User: The target is the anti-sigma factor antagonist from a Spirochaetota bacterium: MNIKHEIKDRVLIISIEGELISPQALDTDKHIIALIEKEKKERVIIDLTKVDFIDSTGLGILVTIRLYCKKNKILFATVGVNEKIKRTFTVTEMTSFLNIHDTIDKLL

The starting nanobody, numbered sequentially, is: QVQLVESGGGLVQAGGSLRLSCAASGSISSVLRTGWYRQAPGKQRELVAAIFGNGYILYADSVKGRFTLSRDNAKNTVYLQMNSLKPEDTAVYYCNVVDSSSYWGQGTQVTVSS

Structure prediction before any mutation:
């Protein structure tokens, strides 16, 4: 699992590649939150385009980051979920909470 | 800094119950996430159950309907009620609290015998 980030104007884009599952997903929220605190942007986008699979740990990571952004008045969105992950978000009723979009283009 | 102390582990027969407790040294009422992870021998650490700052509770599929997570904010304590225990539930159970940082307890052993 790899994590990259880039900055476009007032937006911090965090791209995850691989599988967002235990154990490699453990503490990923800590690392991402530290990055958000460092960069201090108005909007955070989590790009899951290259994420193949997410388990309950990975879902919890995303929820935690979303809650952090809400607490700190940072705009949050998730992009690039594949159909398997989209079904996971639907059955856990997380689609609206995680502010899911198909592509990043409409958010920039 | 938040210090976490787990208790309530032990040896129990299959079908039995245990209640785990995690006492926090500070307030946990406004944290982003509180929960339990477990690690079985030769396996990777996995989420068991978590309660989030918005009140949502997430359970691993393998424990749904058998385990119940609860939180007592006045006591700064998180509980995991484990019913209908199976040998597959044998693991070290870790309490975890996430705010701006992630805090872990040292773990408590749960052993379920046939």
């Amino acid at each position: 699992m790899n994590i990259k980030h880039e900055i476009k104007d007032r937006v911090l884009i965090i791209s995850i590649e691989g599988e967002l599952i235990s154990p490699q997903a453990l503490d990923t929220d800590k690392h991402i939150i530290a990055l958000i605190e460092k960069e201090k942007k108005e909007r955070v986008i989590i790009d899951l385009t290259k994420v193949d699979f997410i388990d309950s740990t990975g879902l919890g990571i995303l929820v935690t980051i979303r809650l952090y952004c809400k607490k700190n008045k940072i705009l949050f969105a998730t992009v690039g979920v594949n159909e398997k992950i989209k079904r996971t978000f639907t059955v856990t009723e997380m689609t609206s909470f995680l502010n899911i979009h198909d592509t990043i283009d409409k958010l920039l | 800094q938040v210090q976490l102390v787990e208790s309530g582990g032990g040896l129990v027969q299959a079908g039995g119950s245990l209640r785990l407790s995690c006492a926090a040294s500070g307030s946990i009422s406004s944290v982003l996430r509180t929960g339990w992870y477990r690690q079985a021998p030769g396996k990777q650490r996995e989420l068991v159950a978590a309660i989030f700052g918005n009140g949502y509770i997430l359970y691993a599929d393998s424990v749904k309907g058998r385990f119940t997570l609860s939180r007592d904010n006045a006591k700064n304590t998180v509980y995991l009620q484990m019913n209908s225990l199976k040998p597959e539930d044998t693991a070290v159970y870790y309490c975890n609290v996430v705010d701006s940082s992630s805090y872990w307890g040292q773990g408590t052993q749960v052993t379920v015998s046939s």

Expert: All structures and binding effects here are model predictions, not experimental findings.

User: In the first trial, should F52->N with D99->V make the nanobody bind worse than the starting design?

Expert: Yes, far worse by prediction, with no reliable pose. The binder's F52, in CDR2, lies against G60, V63 and L67 of a target helix, while D99 only grazes target I33. Losing a ring from that greasy patch is the likelier cause, though the mutations aren't separated.

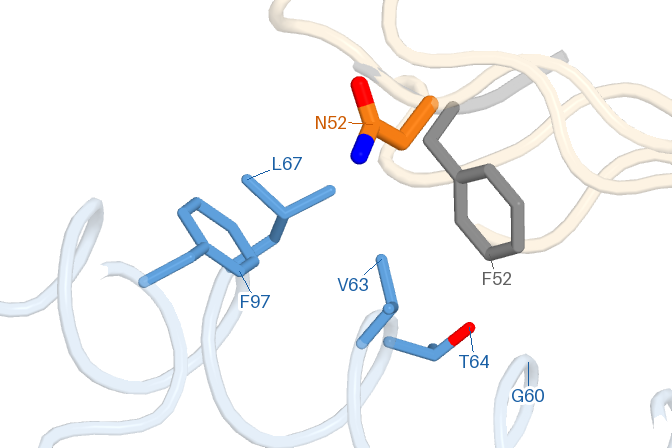
F52->N near target G60, V63 and L67, with the old side chain gray, the new one orange and target residues blue. These views use one predicted model apiece and draw its polar contacts as dashes; only those that persist from model to model count as bonds in the text.

User: Would N54->I, Y56->V and L58->S tighten or loosen the grip?

Expert: Loosen it greatly, the model suggests, leaving no trustworthy pose. These CDR2 residues rest on target L67, M94 and S56, respectively. Shrinking the last two may cost packing, but any of the three could be responsible.

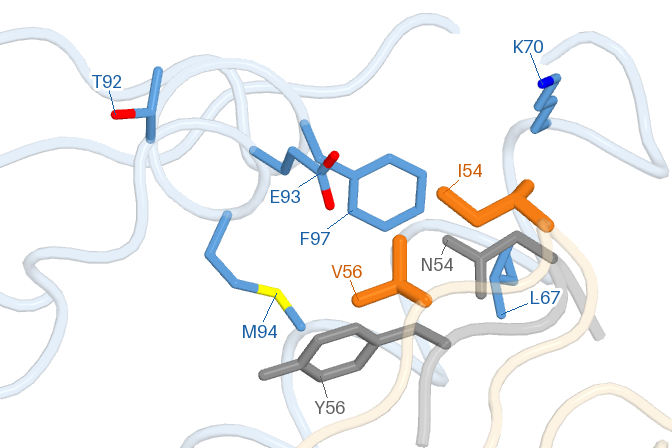
N54->I and Y56->V near target L67, M94 and F97.

User: Estimate whether N54->I alone improves, impairs or maintains binding.

Expert: It likely impairs it severely, and the pose becomes uncertain. Isoleucine would seem to suit target L67, so the contacts don't explain this. The binder's N54 sits between glycines, perhaps in a turn that accommodates asparagine better than a branched side chain.

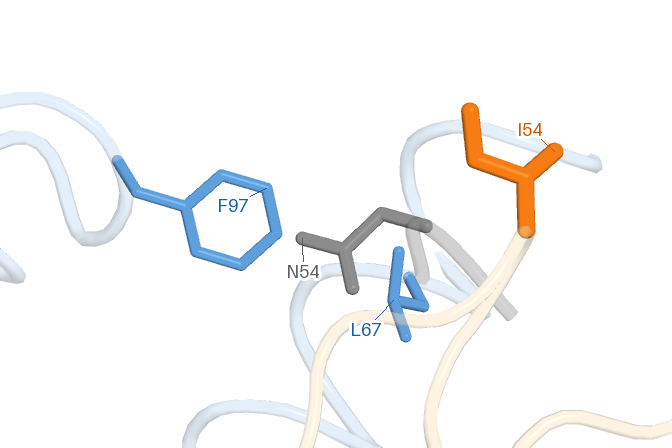
N54->I, overlaid on the earlier pose, near target L67 and F97.

User: Suppose someone swaps in F52->S and S102->F. Is that an upgrade?

Expert: No, a large predicted downgrade, without a dependable pose. Serine can't cover target G60, V63 and L67 as the ring does, and phenylalanine can't make the hydrogen bond from CDR3's S102 to target D27. Either could matter.

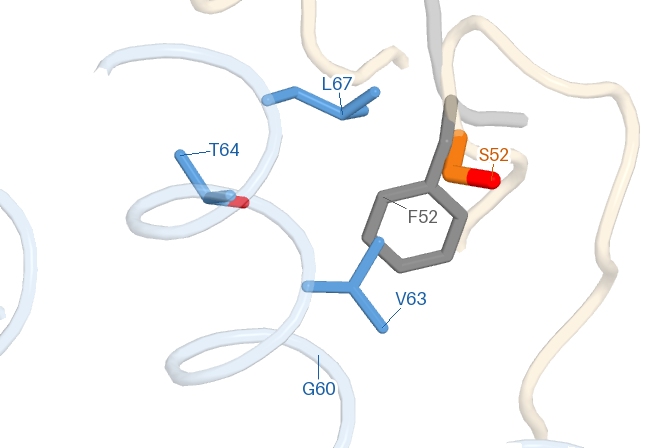
F52->S near target G60, V63 and L67.

User: Predict the consequence of V98->W for target engagement.

Expert: Probably much weaker engagement, with no convincing placement. The binder's V98, in CDR3, only brushes target D29 and T64. There may be spare room here, but tryptophan's rigid double ring plausibly exceeds it.

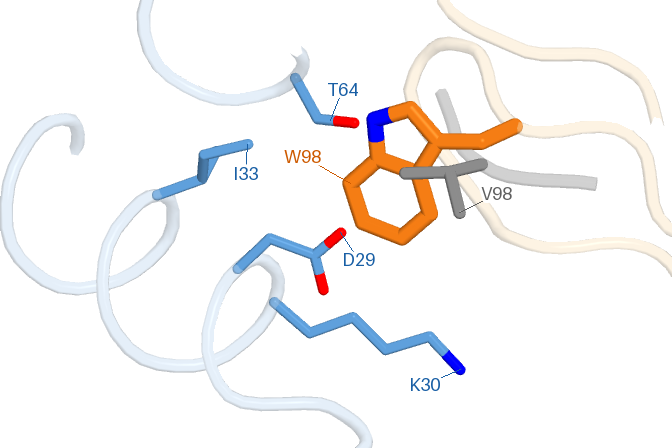
V98->W near target D29, K30, I33 and T64.

User: Does the variant with R33->I, F52->I and Y56->S lose or gain affinity?

Expert: It is predicted to lose a great deal, and no pose is credible. CDR1's R33 forms a salt bridge with target D29, which isoleucine can't supply. The rings lying on the target's helix and on its M94 go too, so the blame can't be assigned.

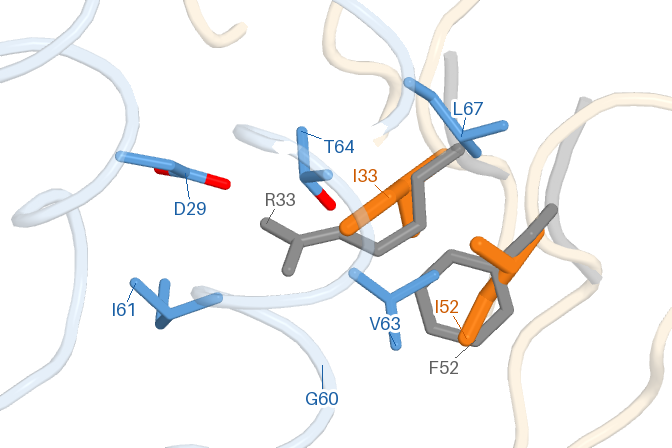
R33->I and F52->I, overlaid on the earlier pose, near target D29, G60, V63 and L67.

User: Should S102->G bind worse than the current lead?

Expert: No, about the same in the model, so the starting design stays. The hydrogen bond to target D27 disappears and glycine just skims target K30, while the binder's R33 gains a hydrogen bond to target T64. The serine's bond seems dispensable, or is offset.

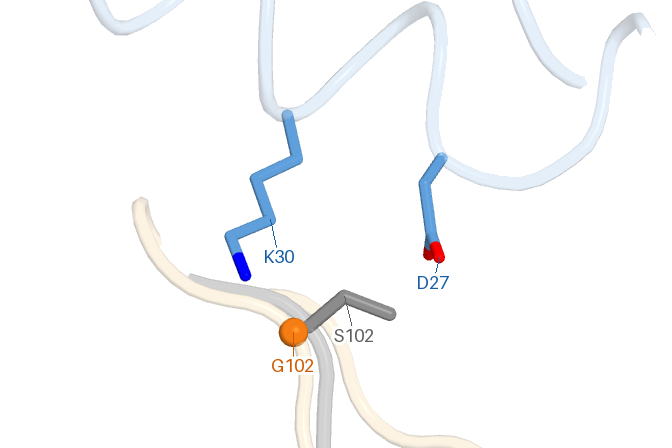
S102->G near target D27 and K30.

User: Would R33->I with N54->F tighten or loosen the grip?

Expert: Loosen it sharply, by prediction, with the pose left unresolved. The charge pairing with target D29 is removed, and a bulky ring replaces the asparagine beside target L67. Either might be enough.

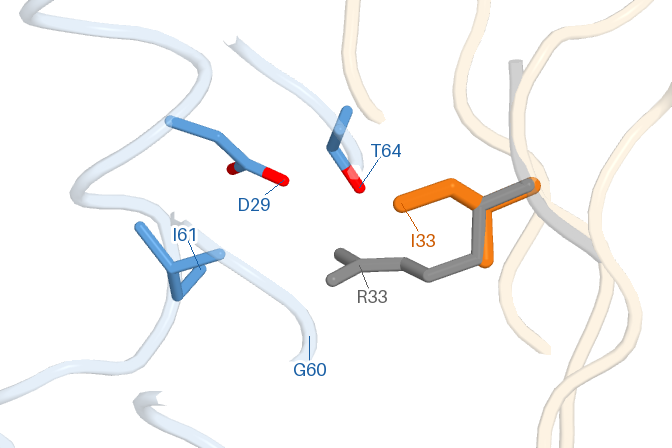
R33->I, overlaid on the earlier pose, near target D29 and T64.

User: Estimate what G53->F with S102->Y does to binding.

Expert: It likely impairs it. The binder's F53 packs against target L67, which glycine hardly reaches. Y102 trades the bond to target D27 for one to D29, and leans on D29 and K30. Binder S30, R33 and L47 gain hydrogen bonds, but R45 loses its packing on target L26, and L58 on target S56. The two rings may shift the binder, with the additions failing to repay those losses.

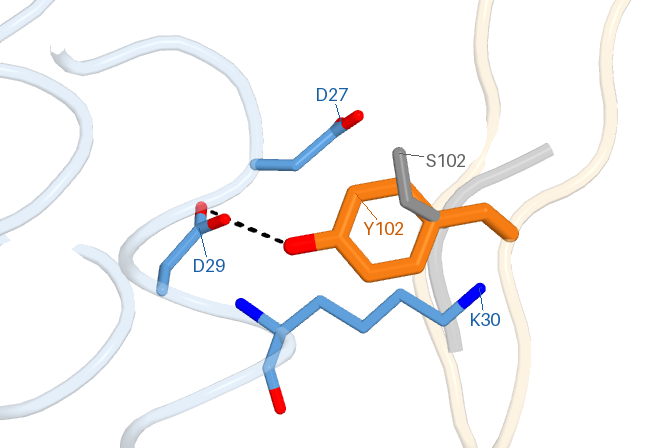
S102->Y near target D27, D29 and K30.

User: Would swapping in R33->H be an upgrade?

Expert: No, a steep computed downgrade, with no reliable pose. Histidine is shorter than arginine and mostly neutral, so it probably can't sustain the salt bridge to target D29. As a lone mutation, it shows the model depends on this arginine.

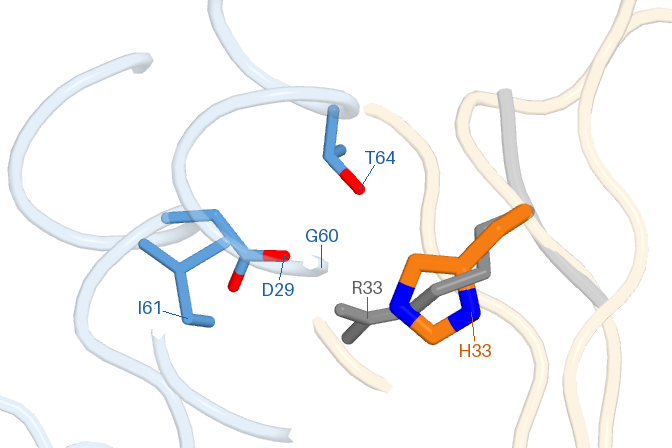
R33->H, overlaid on the earlier pose, near target D29 and T64.

User: Predict the consequence of V31->Y, T34->M and S100->I.

Expert: Probably weaker engagement. Binder positions 31 and 34, in CDR1, make no lasting target contact before or after. I100 packs against target E37, which serine scarcely meets, and binder R33 gains the bond to target T64. These gains don't explain the decline; added bulk might disturb the nanobody's own loops.

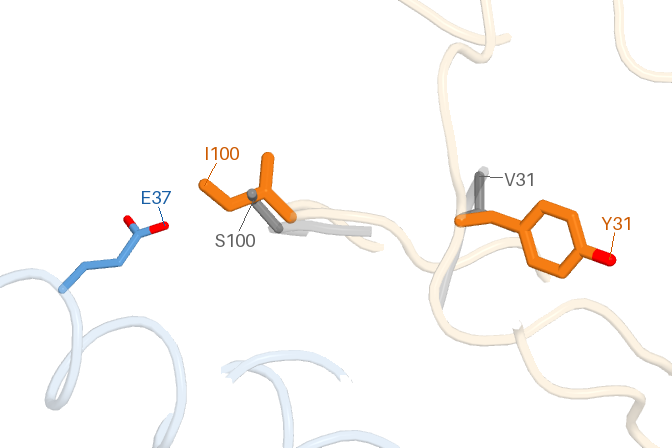
S100->I and V31->Y, with target E37.

User: Does G53->M with V98->Y lose or gain affinity?

Expert: It gains predicted affinity and becomes the current lead. The binder's M53 reaches target L67 and K71, and Y98 lies across target K30, I33 and T64, where the old residues offered little. Binder R33 also bonds to target T64, though L58 leaves target S56. Both mutations plausibly fill vacant space, and tyrosine may fit where the larger tryptophan doesn't, but neither is tested alone.

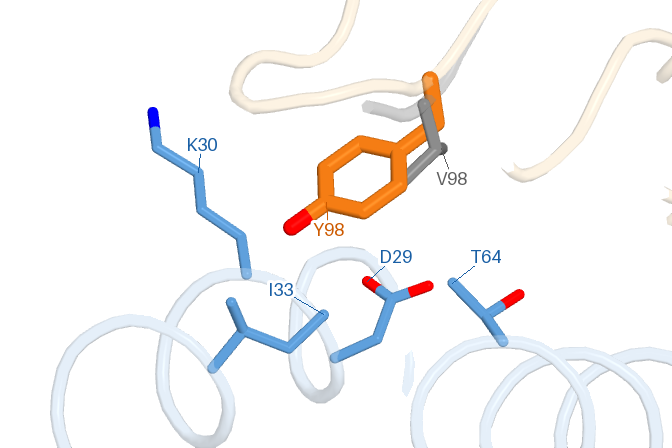
V98->Y near target D29, K30, I33 and T64.

User: Should R33->N, N54->E and Y98->Q bind worse than the current lead?

Expert: Yes, far worse in the model, which can't place the binder with confidence. Arginine's links to target D29 and T64 go, as does the ring on target K30, I33 and T64, and a charge arrives beside target L67. Each is a plausible liability.

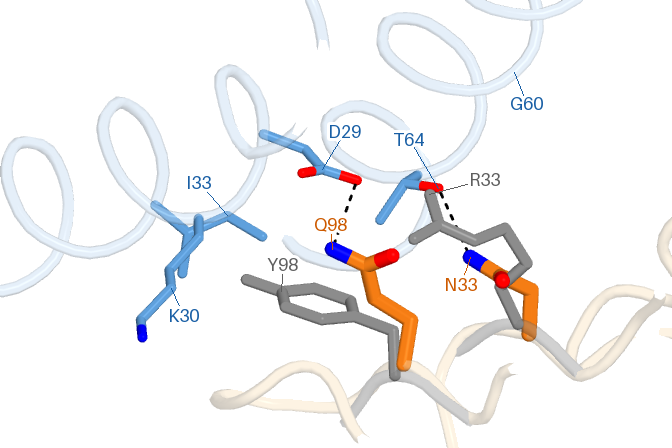
Y98->Q and R33->N near target D29, K30, I33 and T64.

User: Would R33->H, L58->F and S102->T tighten or loosen the grip?

Expert: A drastic loosening is expected, with no dependable pose. In this lead, binder L58 rests on target L59 and S102 has no stable contact. R33->H alone does similar harm earlier, so losing the arginine at target D29 could account for it all.

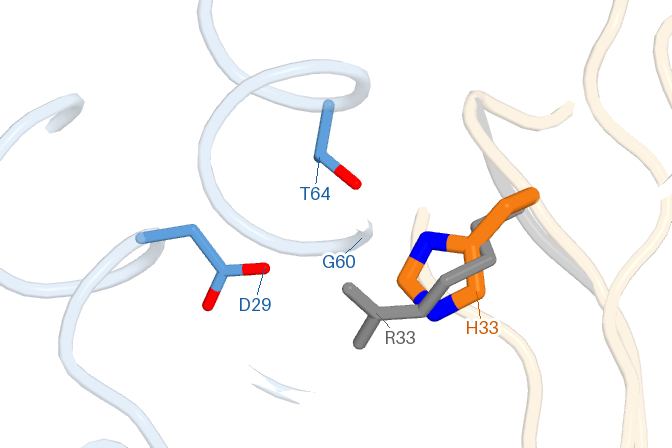
R33->H, overlaid on the earlier pose, near target D29 and T64.

User: Estimate the effect of V31->A, Y56->F and S101->D on binding.

Expert: They likely improve it, and all three carry forward. The binder's D101 forms a salt bridge with target K30, where serine has no steady partner, although binder D99 loses one with target K71. F56 keeps the packing on target M94, so the hydroxyl seems unnecessary, and A31 stays out of contact. The new charge pair may help, but it isn't isolated.

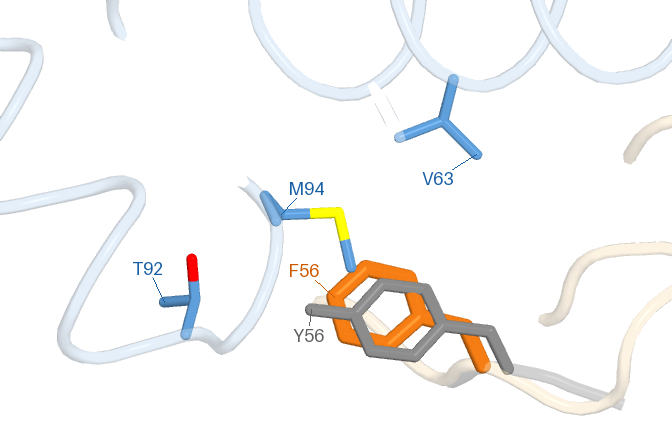
Y56->F near target V63, T92 and M94.

User: Suppose someone swaps in L32->T. Is that an upgrade?

Expert: No, more of a wash by prediction, so leucine stays. This CDR1 residue touches target T64, L67 and Y68, and the shorter threonine keeps T64 and L67. Reaching Y68 apparently matters little.

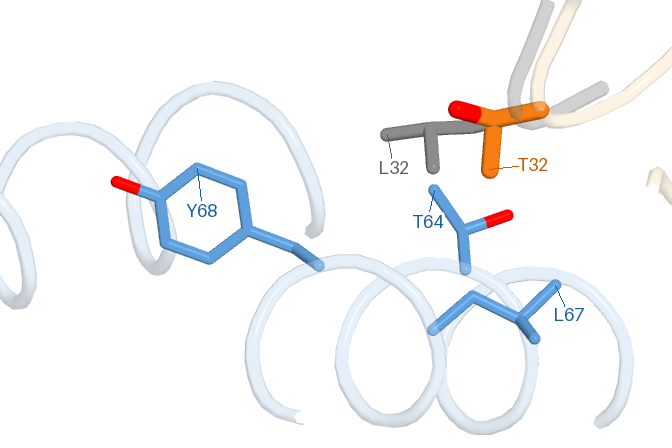
L32->T near target T64, L67 and Y68.

User: Predict the consequence of S102->N.

Expert: Probably stronger engagement, making this the current lead. The binder's S102 by now only grazes target D27, whereas asparagine hydrogen-bonds to it. The longer amide may bridge the gap better. Since glycine is tolerated earlier, this looks like a bonus more than an anchor.

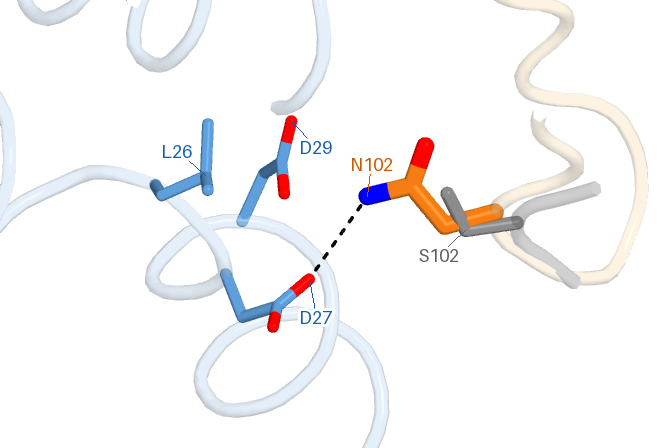
S102->N near target L26, D27 and D29.

User: Does L58->Y with Y98->N lose or gain affinity?

Expert: It loses affinity in the prediction. The binder's Y58 adds target S56 to its contact with L59. N98 keeps target T64 and hydrogen-bonds to target D29, as N102 now does, but gives up the ring's packing on D29, K30 and I33. Framework L47 also loses its backbone bond and packing with target T57. The new polar bonds seem not to cover those losses.

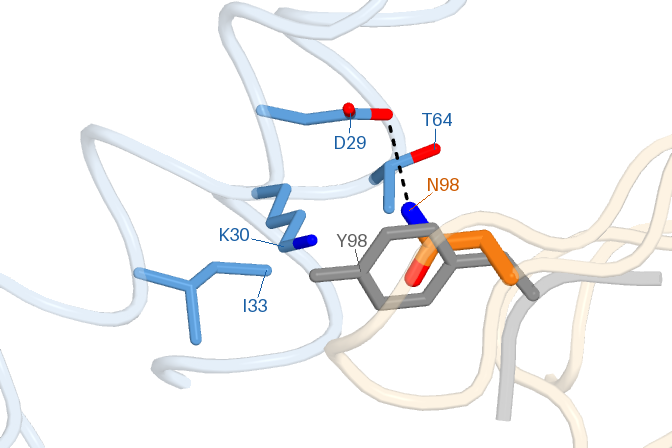
Y98->N near target D29, K30, I33 and T64.

User: Should F52->I with L58->Y bind worse than the current lead?

Expert: Yes, far worse by prediction, with no trustworthy pose. Y58, beside target L59, is compatible with a pose in the previous trial, so suspicion falls on I52. Though hydrophobic, isoleucine may lack the flat face needed over target G60, V63 and L67.

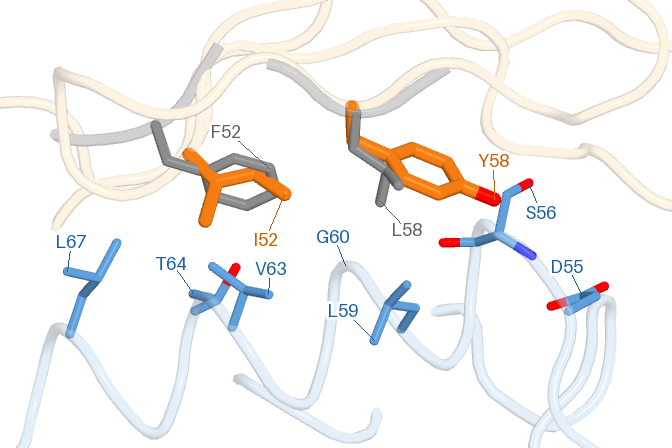
F52->I and L58->Y, overlaid on the earlier pose, near target S56, L59, G60, V63 and L67.

User: Which design is best overall?

Expert: The one carrying V31->A, G53->M, Y56->F, V98->Y, S101->D and S102->N. It has a confidently modelled interface and is predicted to bind far better than the start.

Its sequence is: QVQLVESGGGLVQAGGSLRLSCAASGSISSALRTGWYRQAPGKQRELVAAIFMNGFILYADSVKGRFTLSRDNAKNTVYLQMNSLKPEDTAVYYCNVYDSDNYWGQGTQVTVSS

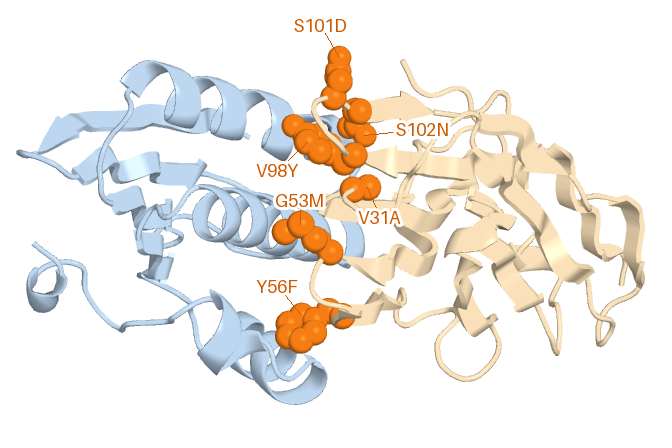
The final complex, with the target pale blue, the binder pale orange and side chains that differ from the start as orange spheres.

User: What does this target want from a binder?

Expert: The predictions favor keeping binder R33, long and positive, against target D29 and T64, and N54 beside target L67. They also favor F52 over target G60, V63 and L67, though it is only ever replaced alongside other mutations. Around these, the best design uses flexible M53 on target L67 and K71, aromatic F56 on target M94, and Y98 across target D29, K30, I33 and T64. Acidic D101 pairs with target K30, and N102 offers an amide to target D27.

The framework contributes too, with binder Y37, R45 and W104 on target L26, Q44 on target P23, and L47 on target S56 and T57. Binder position 32 tolerates threonine.

The predictions argue against histidine at binder position 33, isoleucine at 54, tryptophan at 98 and, less directly, removing the rings at 52 or 98. They also warn against adding bulk just to make contacts, particularly when existing packing is lost in exchange.